# Fitting a nanobody to a strand edge and a helix face of Pcc1

How can a binder cover a greasy patch that is ringed with charge? The site on Pcc1, a transcription factor from an unclassified Micrarchaeota archaeon, poses this problem. A β-strand offers backbone hydrogen bonds, while the helix beside it mixes nonpolar side chains with arginines and an aspartate. Burying the nonpolar surface is favorable, but stripping water from a charge is costly unless a partner takes its place.

Target sequence: MKAVIETGFANANAAKKALSVMKTTSPKAEDEDDSAAVKRAEVTFSCKGSSLHCVVSAKDFTALRARVTSLLRDLRVVYDAAEAAQGN

Starting nanobody: QVQLQESGGGLVQAGGSLRLSCAASGNIISDSFIGWYRQAPGKEREFVAGIYRVFTIYADSVKGRFTISRDNAKNTVYLQMNSLKPEDTAVYYCAAGDLDDDNDYWGQGTQVTVSS

This is the structural model for those sequences.
């Protein structure tokens, strides 16, 4: 099963910077004690214009939810930093 | 206490549209993950779409056909369902929860039936 997370940034450069940060951060869960469910999901990142796309693939609902939740926590941080830089 | 009430289900022909609403009691819509899930008879519940802050999440099977949106003033989340197919027939549930907590609040569900 697959889910797609999508968000728009102020411009294409902001989206590309966010993409780079997410690729560097995302290959590992936050902690080596992270749940097996998070580790059972694969993630692909891409940009189109000012939009960032994350595709999450997992075999079951528990793994999918865990990975989506982990990504949303990371995305919140990256998005807030990008917005702060824009409004500065 | 948080209570969720779905509405907007019904019978529609294939290719048609419906808009589901999830009205919440309390002020949780603006900072919670709000998700739509569906369950057909004899099948497991599956994720459909979700919204968290500015982020929207779609199951691959509905992306491009369904749109989730939020009205914080009405404390309500909407699911616009276009290009409906018979395989979209299910009971649709909304659920709200914290990103870090397994204790979701669930609505009672609304039936969507798509005839061909």
């Amino acid at each position: 099963m697959k889910a797609v997370i999508e968000t728009g940034f102020a411009n294409a450069n902001a989206a590309k910077k966010a993409l780079s940060v997410m690729k560097t951060t995302s290959p590992k869960a936050e902690d080596e004690d992270d749940s097996a469910a998070v580790k059972r999901a694969e993630v692909t990142f891409s940009c189109k214009g000012s939009s960032l796309h994350c595709v999450v693939s997992a075999k079951d609902f528990t793994a999918l939810r865990a990975r989506v939740t982990s990504l949303l926590r990371d995305l919140r941080v990256v998005y807030d930093a990008a917005e702060a830089a824009q409004g500065n | 206490q948080v209570q969720l009430q779905e509405s907007g289900g019904g019978l529609v022909q294939a290719g048609g549209s419906l808009r589901l609403s999830c009205a919440a009691s309390g002020n949780i819509i603006s900072d919670s993950f709000i998700g739509w899930y569906r369950q057909a008879p004899g099948k497991e519940r599956e994720f459909v779409a979700g919204i968290y802050r500015v982020f929207t999440i779609y199951a691959d099977s509905v992306k491009g056909r369904f749109t989730i949106s939020r009205d914080n003033a009405k404390n309500t989340v909407y699911l616009q369902m276009n290009s409906l197919k018979p395989e979209d027939t299910a009971v649709y549930y909304c659920a709200a929860g914290d990103l870090d907590d397994d204790n979701d609040y669930w609505g009672q569900g609304t039936q969507v039936t798509v005839s061909s």

Numbering runs sequentially along each chain, with no antibody scheme. All structures and binding effects here come from computer modelling, and none is measured.

In the starting design, the nanobody's CDR2 pairs with the target's strand and lays side chains against the target's Leu72, Arg76 and Tyr79. CDR3 brings aspartates to the target's Arg65 and Arg73. Each round makes several swaps in the working design, the best so far, and is compared with it.

## Round 1: F55M and D100Q

Predicted affinity rises with F55M in CDR2 and D100Q in CDR3. Like the phenylalanine, Met55 lies against the target's Thr7, Leu72, Leu75 and Arg76, though it lets go of Tyr79. Gln100 gives up a salt bridge and only grazes the target's Arg73. Flexible methionine may fit better between strand and helix, but the contacts alone do not explain the gain. Both swaps enter the working design.

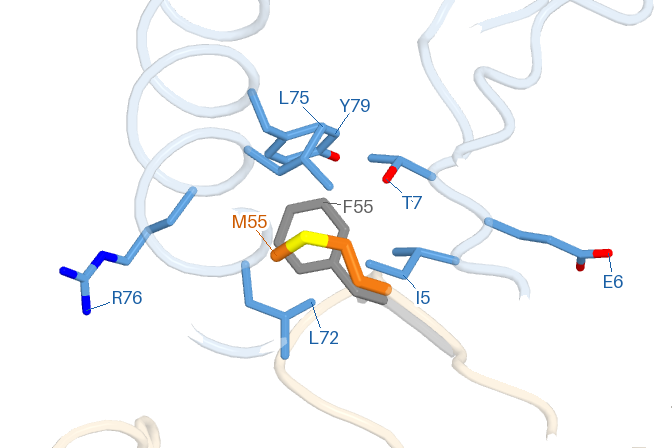
F55M near the target's Thr7, Leu72, Leu75, Arg76 and Tyr79, with the old side chain gray, the new one orange and target residues blue. Only one of the repeated predictions is pictured each time, with dashes for its possible hydrogen bonds; only those that persist from model to model count as bonds in the text.

## Round 2: Y58W, D102L and N103D

With Y58W in CDR2 and D102L and N103D in CDR3, predicted affinity is higher. Trp58 keeps the backbone hydrogen bond to the target's Val4 and adds packing against Val4 and Glu6. Leu102 trades a salt bridge with the target's Arg65 for packing, and Asp103 takes over the bridge where asparagine had no steady contact. This plausibly suits arginine, which has both a carbon stem and a charged tip. All three swaps are kept, although the binder's Ile57 loses the target's Val68 and its Lys63 loses a bridge to Glu6.

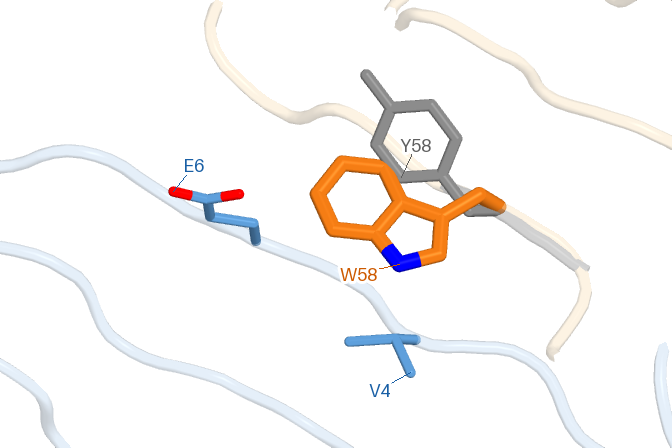
Y58W beside the target's Val4 and Glu6.

## Round 3: W58I, L99Y and Q100Y

The swaps W58I, L99Y and Q100Y make predicted affinity fall sharply. No reliable binding arrangement emerges, so the new contacts are unknown. Previously, the binder's Trp58 covered the target's strand, while Leu99 touched the target's Leu72 and Arg73 and made a backbone hydrogen bond with Arg73. Adjacent tyrosines may crowd the helix, but that is conjecture.

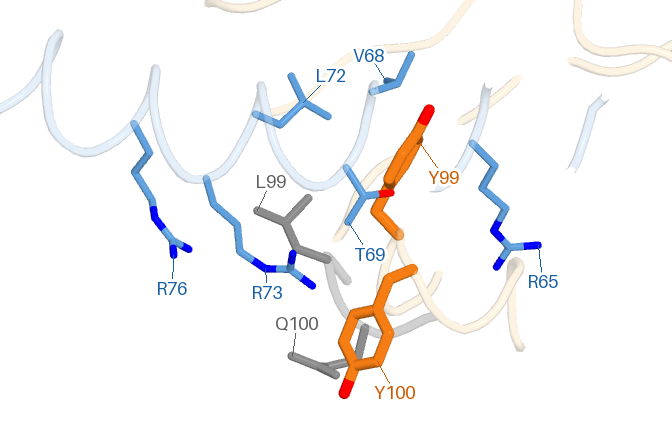
L99Y and Q100Y laid onto the earlier pose, near the target's Thr69, Leu72 and Arg73.

## Round 4: Y52H and L102A

Predicted affinity is much lower after Y52H and L102A. In CDR2, His52 still reaches the target's Leu72 but loses the tyrosine's packing and hydrogen bond with Arg76. Ala102 scarcely meets the target's Arg65, and the binder's Leu99 loses its hydrogen bond. Both replacements are smaller, so reduced coverage of the arginines is a likely cost.

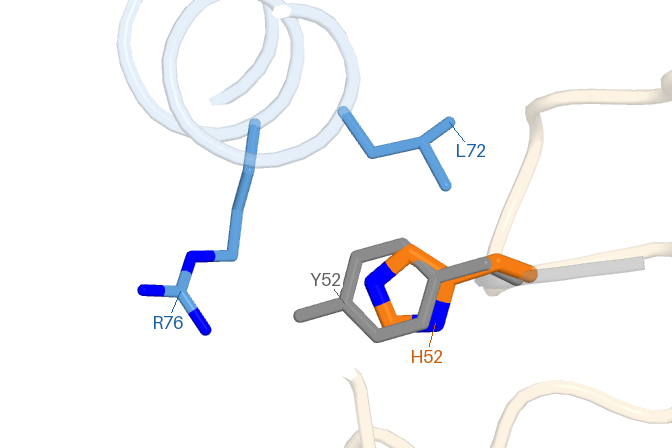
Y52H beside the target's Leu72 and Arg76.

## Round 5: T56N and L99K

T56N and L99K bring a large fall in predicted affinity. The binder's Asn56 preserves the backbone bond to the target's Glu6. Lys99, however, abandons the leucine's contacts with the target's Leu72 and Arg73 and makes a backbone hydrogen bond with Arg76 instead. A positive charge among arginines, in place of nonpolar packing, is the likelier culprit.

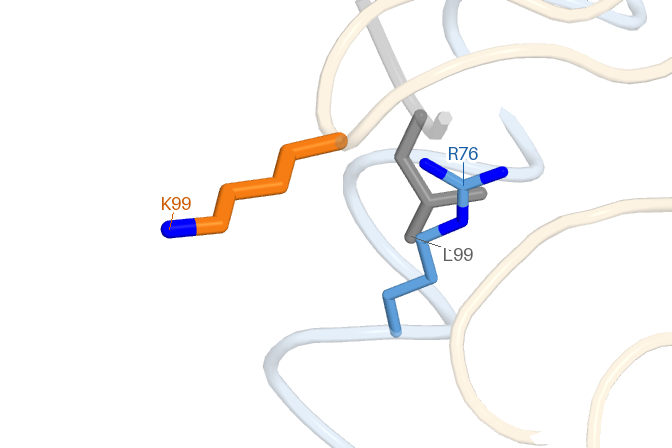
L99K near the target's Arg76, with the old binder laid onto the new pose.

## Round 6: R53Q, V54F and D101W

After R53Q, V54F and D101W, predicted affinity falls steeply. The binder's Gln53 avoids a like-charge encounter with the target's Arg76 but forfeits the salt bridge to Asp80. Phe54 extends the valine's contact with the target's Tyr79 to Thr7 and Arg76. Trp101 finds no lasting partner, and the binder's Leu99 loses its hydrogen bond. The extra packing evidently does not offset the costs.

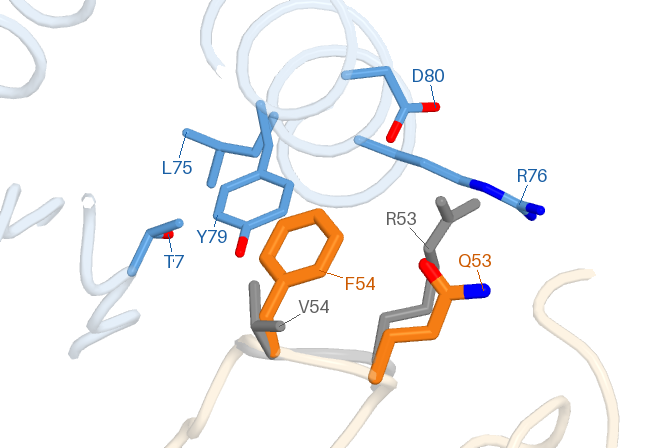
V54F and R53Q near the target's Thr7, Arg76, Tyr79 and Asp80.

## Round 7: T56Y, W58Y and D103Y

Predicted affinity is far lower with T56Y, W58Y and D103Y. The complex cannot be placed with confidence. Tyr58 was compatible with the starting pose, which turns suspicion toward added bulk at binder position 56 or removal of the Asp103 charge that paired with the target's Arg65.

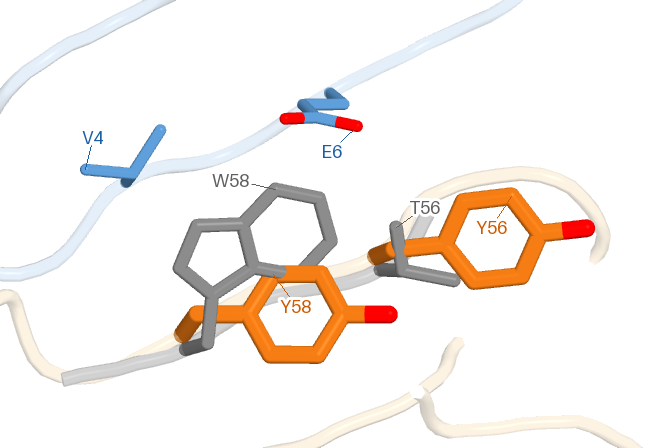
W58Y and T56Y beside the target's Val4 and Glu6.

## Round 8: V54T, L99V and Q100D

Combining V54T, L99V and Q100D, we see predicted affinity fall a long way. The binder's Thr54 exchanges packing on the target's Tyr79 for a hydrogen bond to Thr7. Val99 still touches the target's Leu72 and Arg73 but lacks the backbone bond, and the binder's Leu102 leaves Arg65. Asp100 and Asp101 form salt bridges with the target's Arg73 and Arg65, respectively, yet these apparently cannot compensate.

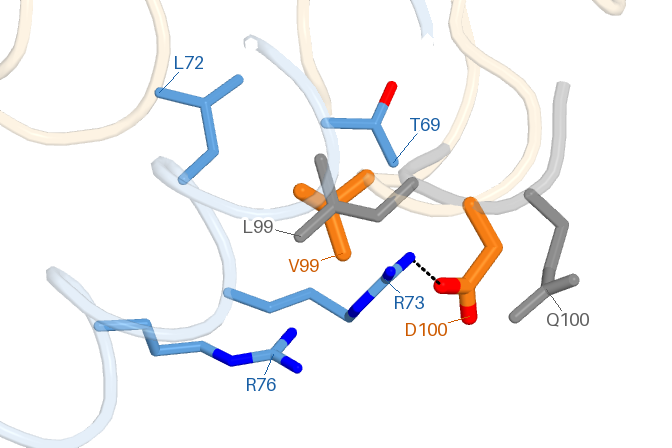
L99V and Q100D near the target's Thr69, Leu72, Arg73 and Arg76.

## Round 9: F33Y, L99T and D101G

F33Y, L99T and D101G leave predicted affinity lower. Tyr33 in CDR1 and Thr99 in CDR3 retain their predecessors' contacts, but each brings a hydroxyl toward the target's nonpolar Leu72. Gly101 drops a faint contact with the target's Arg65, and the binder's Leu102 leaves it too. Dehydrated hydroxyls or a looser loop could be responsible.

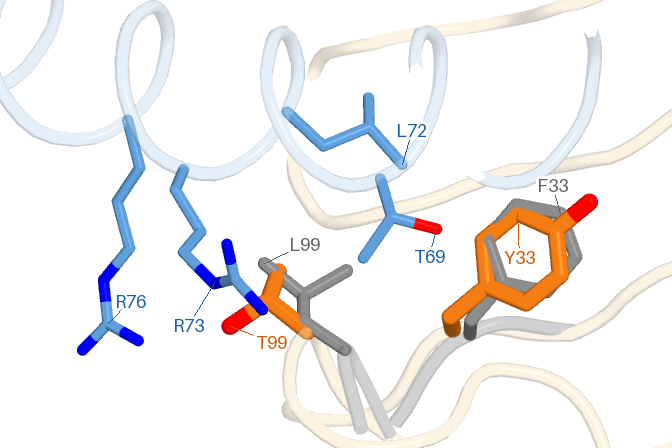
L99T and F33Y around the target's Leu72 and Arg73.

## Round 10: V54L, I57L and W58F

Predicted affinity falls markedly with V54L, I57L and W58F, all in CDR2. Leu54 keeps the target's Tyr79 and adds a backbone bond to Gly8, while Leu57 stays against Ile5 and Leu72. Phe58 keeps its backbone bond but loses packing on the target's Val4 and Glu6. Elsewhere, the binder's Met55 and Leu102 slip off the target's Arg76 and Arg65. Valine and isoleucine are β-branched and favor extended backbones, so replacing them may unsettle the loop.

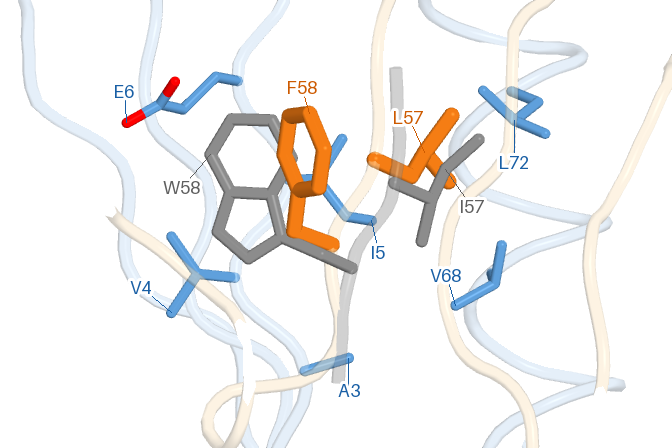
I57L and W58F near the target's Val4, Ile5, Glu6 and Leu72.

## Round 11: T56L, W58Y and Q100D

With T56L, W58Y and Q100D, predicted affinity rises. The binder's Leu56 and Tyr58 preserve their backbone bonds to the target's strand, and Tyr58 packs against Glu6, though not Val4. Asp100 restores the salt bridge to the target's Arg73. The binder's Met55 gains the target's Ile5, and framework Lys63 regains its bridge to Glu6.

All three swaps join the working design. W58Y and Q100D each appeared in an earlier round that lost ground, a reminder that a group's result is no verdict on each member.

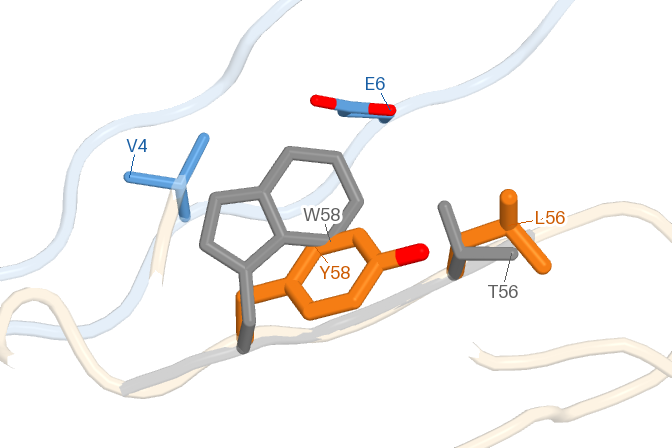
W58Y and T56L beside the target's Val4 and Glu6.

## Round 12: D31R, V54S and I57L

D31R, V54S and I57L give a much lower predicted affinity. In CDR1, Arg31 loses the aspartate's salt bridge to the target's Arg76 and may be repelled by it. Ser54 and Leu57 keep the old partners, but the binder's Tyr52, Met55 and Tyr58 lose packing on the target's Leu72, Ile5 and Glu6, respectively. That pattern suggests CDR2 sits less snugly.

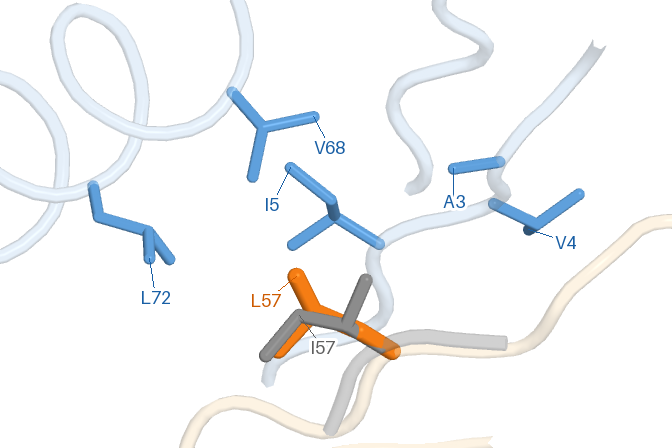
I57L near the target's Ile5, Val68 and Leu72.

## Round 13: F33Y, D101T and L102D

Predicted affinity falls heavily under F33Y, D101T and L102D. The binder's Tyr33 stays on the target's Leu72, and Thr101 has no steady partner. Neither does Asp102, whereas the leucine covered the target's Arg65 and Thr69. Some framework packing appears, but the binder's Met55 and Tyr58 lose contacts. An acid near an arginine need not form a bridge, and here it may simply cost packing.

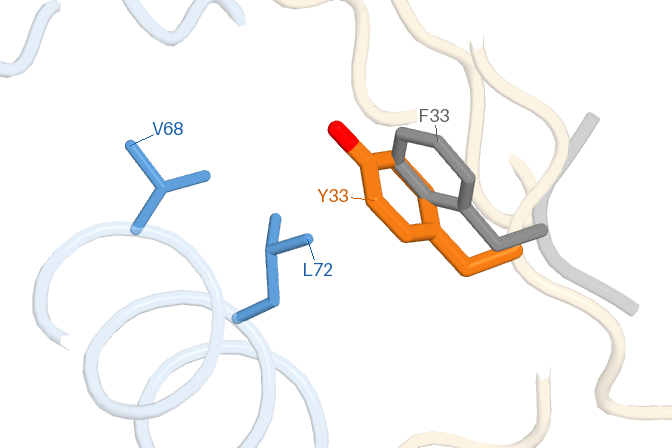
F33Y beside the target's Val68 and Leu72.

## Round 14: R53I, M55L and D101Q

Following R53I, M55L and D101Q, predicted affinity is lower. The binder's Ile53 still rests on the target's Arg76 but cannot bridge to Asp80. Leu55 loses the target's Ile5 and Arg76, perhaps because it lacks methionine's reach. Gln101, like the aspartate, only brushes the target's Arg65.

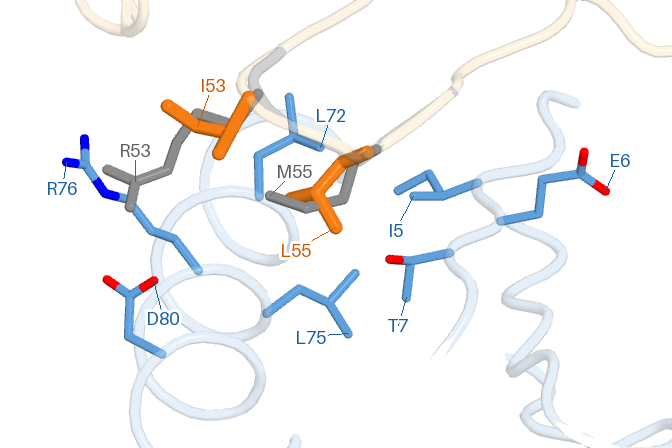
M55L and R53I near the target's Ile5, Leu72, Arg76 and Asp80.

## Round 15: L56W, D101R and D103G

L56W, D101R and D103G produce a steep fall in predicted affinity. The binder's Trp56 keeps its backbone bond and gains packing on the target's Glu6, but Tyr58 loses that packing and Leu99 loses its hydrogen bond. Neither Arg101 nor Gly103 holds a contact, so the Asp103 bridge to the target's Arg65 disappears. A more positive CDR3 probably suits this basic helix poorly.

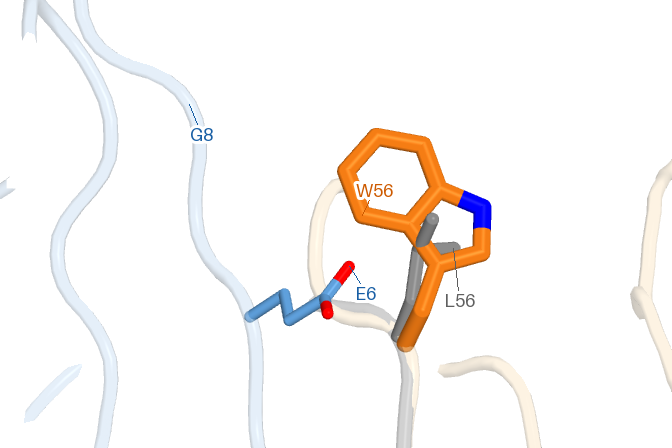
L56W beside the target's Glu6 and Gly8.

## Round 16: I57L and L102K

Predicted affinity falls with I57L and L102K. The binder's Leu57 retains the target's Ile5 and Leu72, although Met55 loses Ile5 and Arg76. Lys102 gives up the leucine's packing on the target's Arg65 and Thr69. The binder's acids rearrange: Asp104 replaces Asp103 at the target's Arg65, and Asp100 bridges to Arg76. These new pairings apparently do not repay the lost packing.

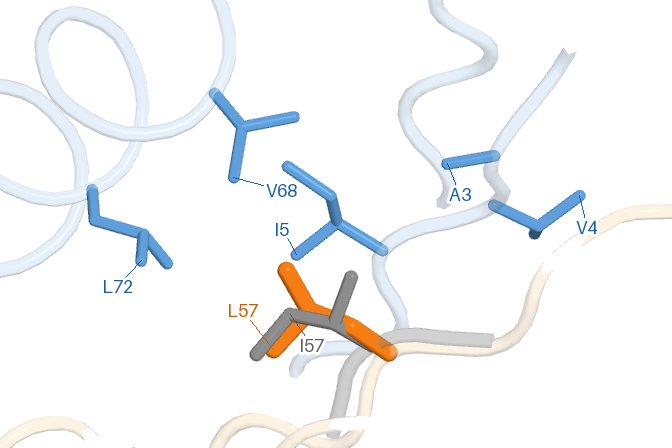
I57L near the target's Ile5, Val68 and Leu72.

## Round 17: D31E, Y52F and R53Y

D31E, Y52F and R53Y leave predicted affinity essentially unchanged. The binder's Glu31 maintains the salt bridge to the target's Arg76. Phe52 keeps the target's Leu72 but loses Arg76, and the binder's Leu99 loses its hydrogen bond. Tyr53 lies against the target's Arg76, Tyr79 and Asp80, replacing the bridge to Asp80 with a hydrogen bond and removing a like-charge encounter. Gains and losses may cancel, and the working design stays.

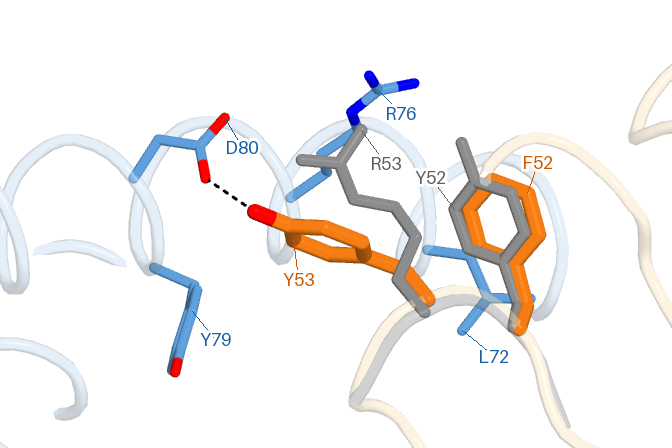
R53Y and Y52F near the target's Leu72, Arg76, Tyr79 and Asp80.

## The final design

The best design comes from round 11. Its net changes are F55M, T56L, D102L and N103D, since positions 58 and 100 return to their starting residues. Its predicted affinity is far higher than the starting design's, and its interface is modelled with confidence.

Final nanobody: QVQLQESGGGLVQAGGSLRLSCAASGNIISDSFIGWYRQAPGKEREFVAGIYRVMLIYADSVKGRFTISRDNAKNTVYLQMNSLKPEDTAVYYCAAGDLDDLDDYWGQGTQVTVSS

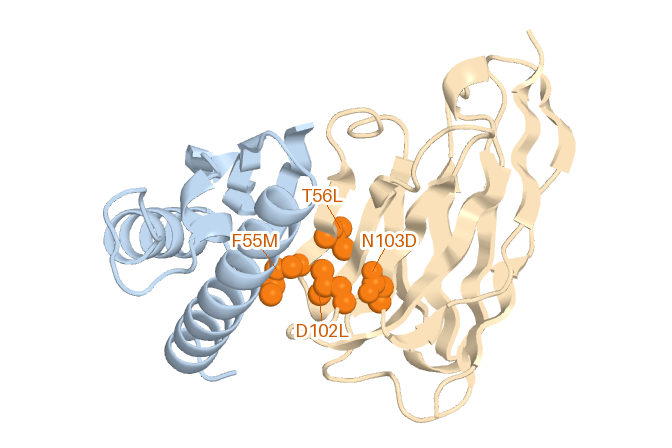
The final complex, with the target pale blue, the binder pale orange and side chains that differ from the start as orange spheres.

## What Pcc1 asks of a binder

No swap is tested alone, so these preferences are inferences. Along the strand, the predictions favor backbone pairing of binder residues 56, 58 and 60 with the target's Glu6, Val4 and Lys2, supported by tyrosine or tryptophan at 58. Around the target's Leu72, they favor nonpolar side chains on the binder: Phe33, flexible Met55, β-branched Ile57 and Leu99, with Val54 against the target's Tyr79.

For the target's arginines, the predictions favor packing combined with acidic partners. The binder's Tyr52 and an acid at 31 serve Arg76, Leu99 and Asp100 serve Arg73, and Leu102 and Asp103 serve Arg65. Binder position 53 appears to need a polar partner for the target's Asp80, such as arginine or tyrosine.

The predictions argue against adding positive charge to CDR1 or CDR3, putting aromatic bulk at binder position 56, or trading nonpolar packing for extra polar bonds. Even conservative replacements of the binder's Val54, Ile57 or Leu99 deserve caution, since every variant containing one has lower predicted affinity.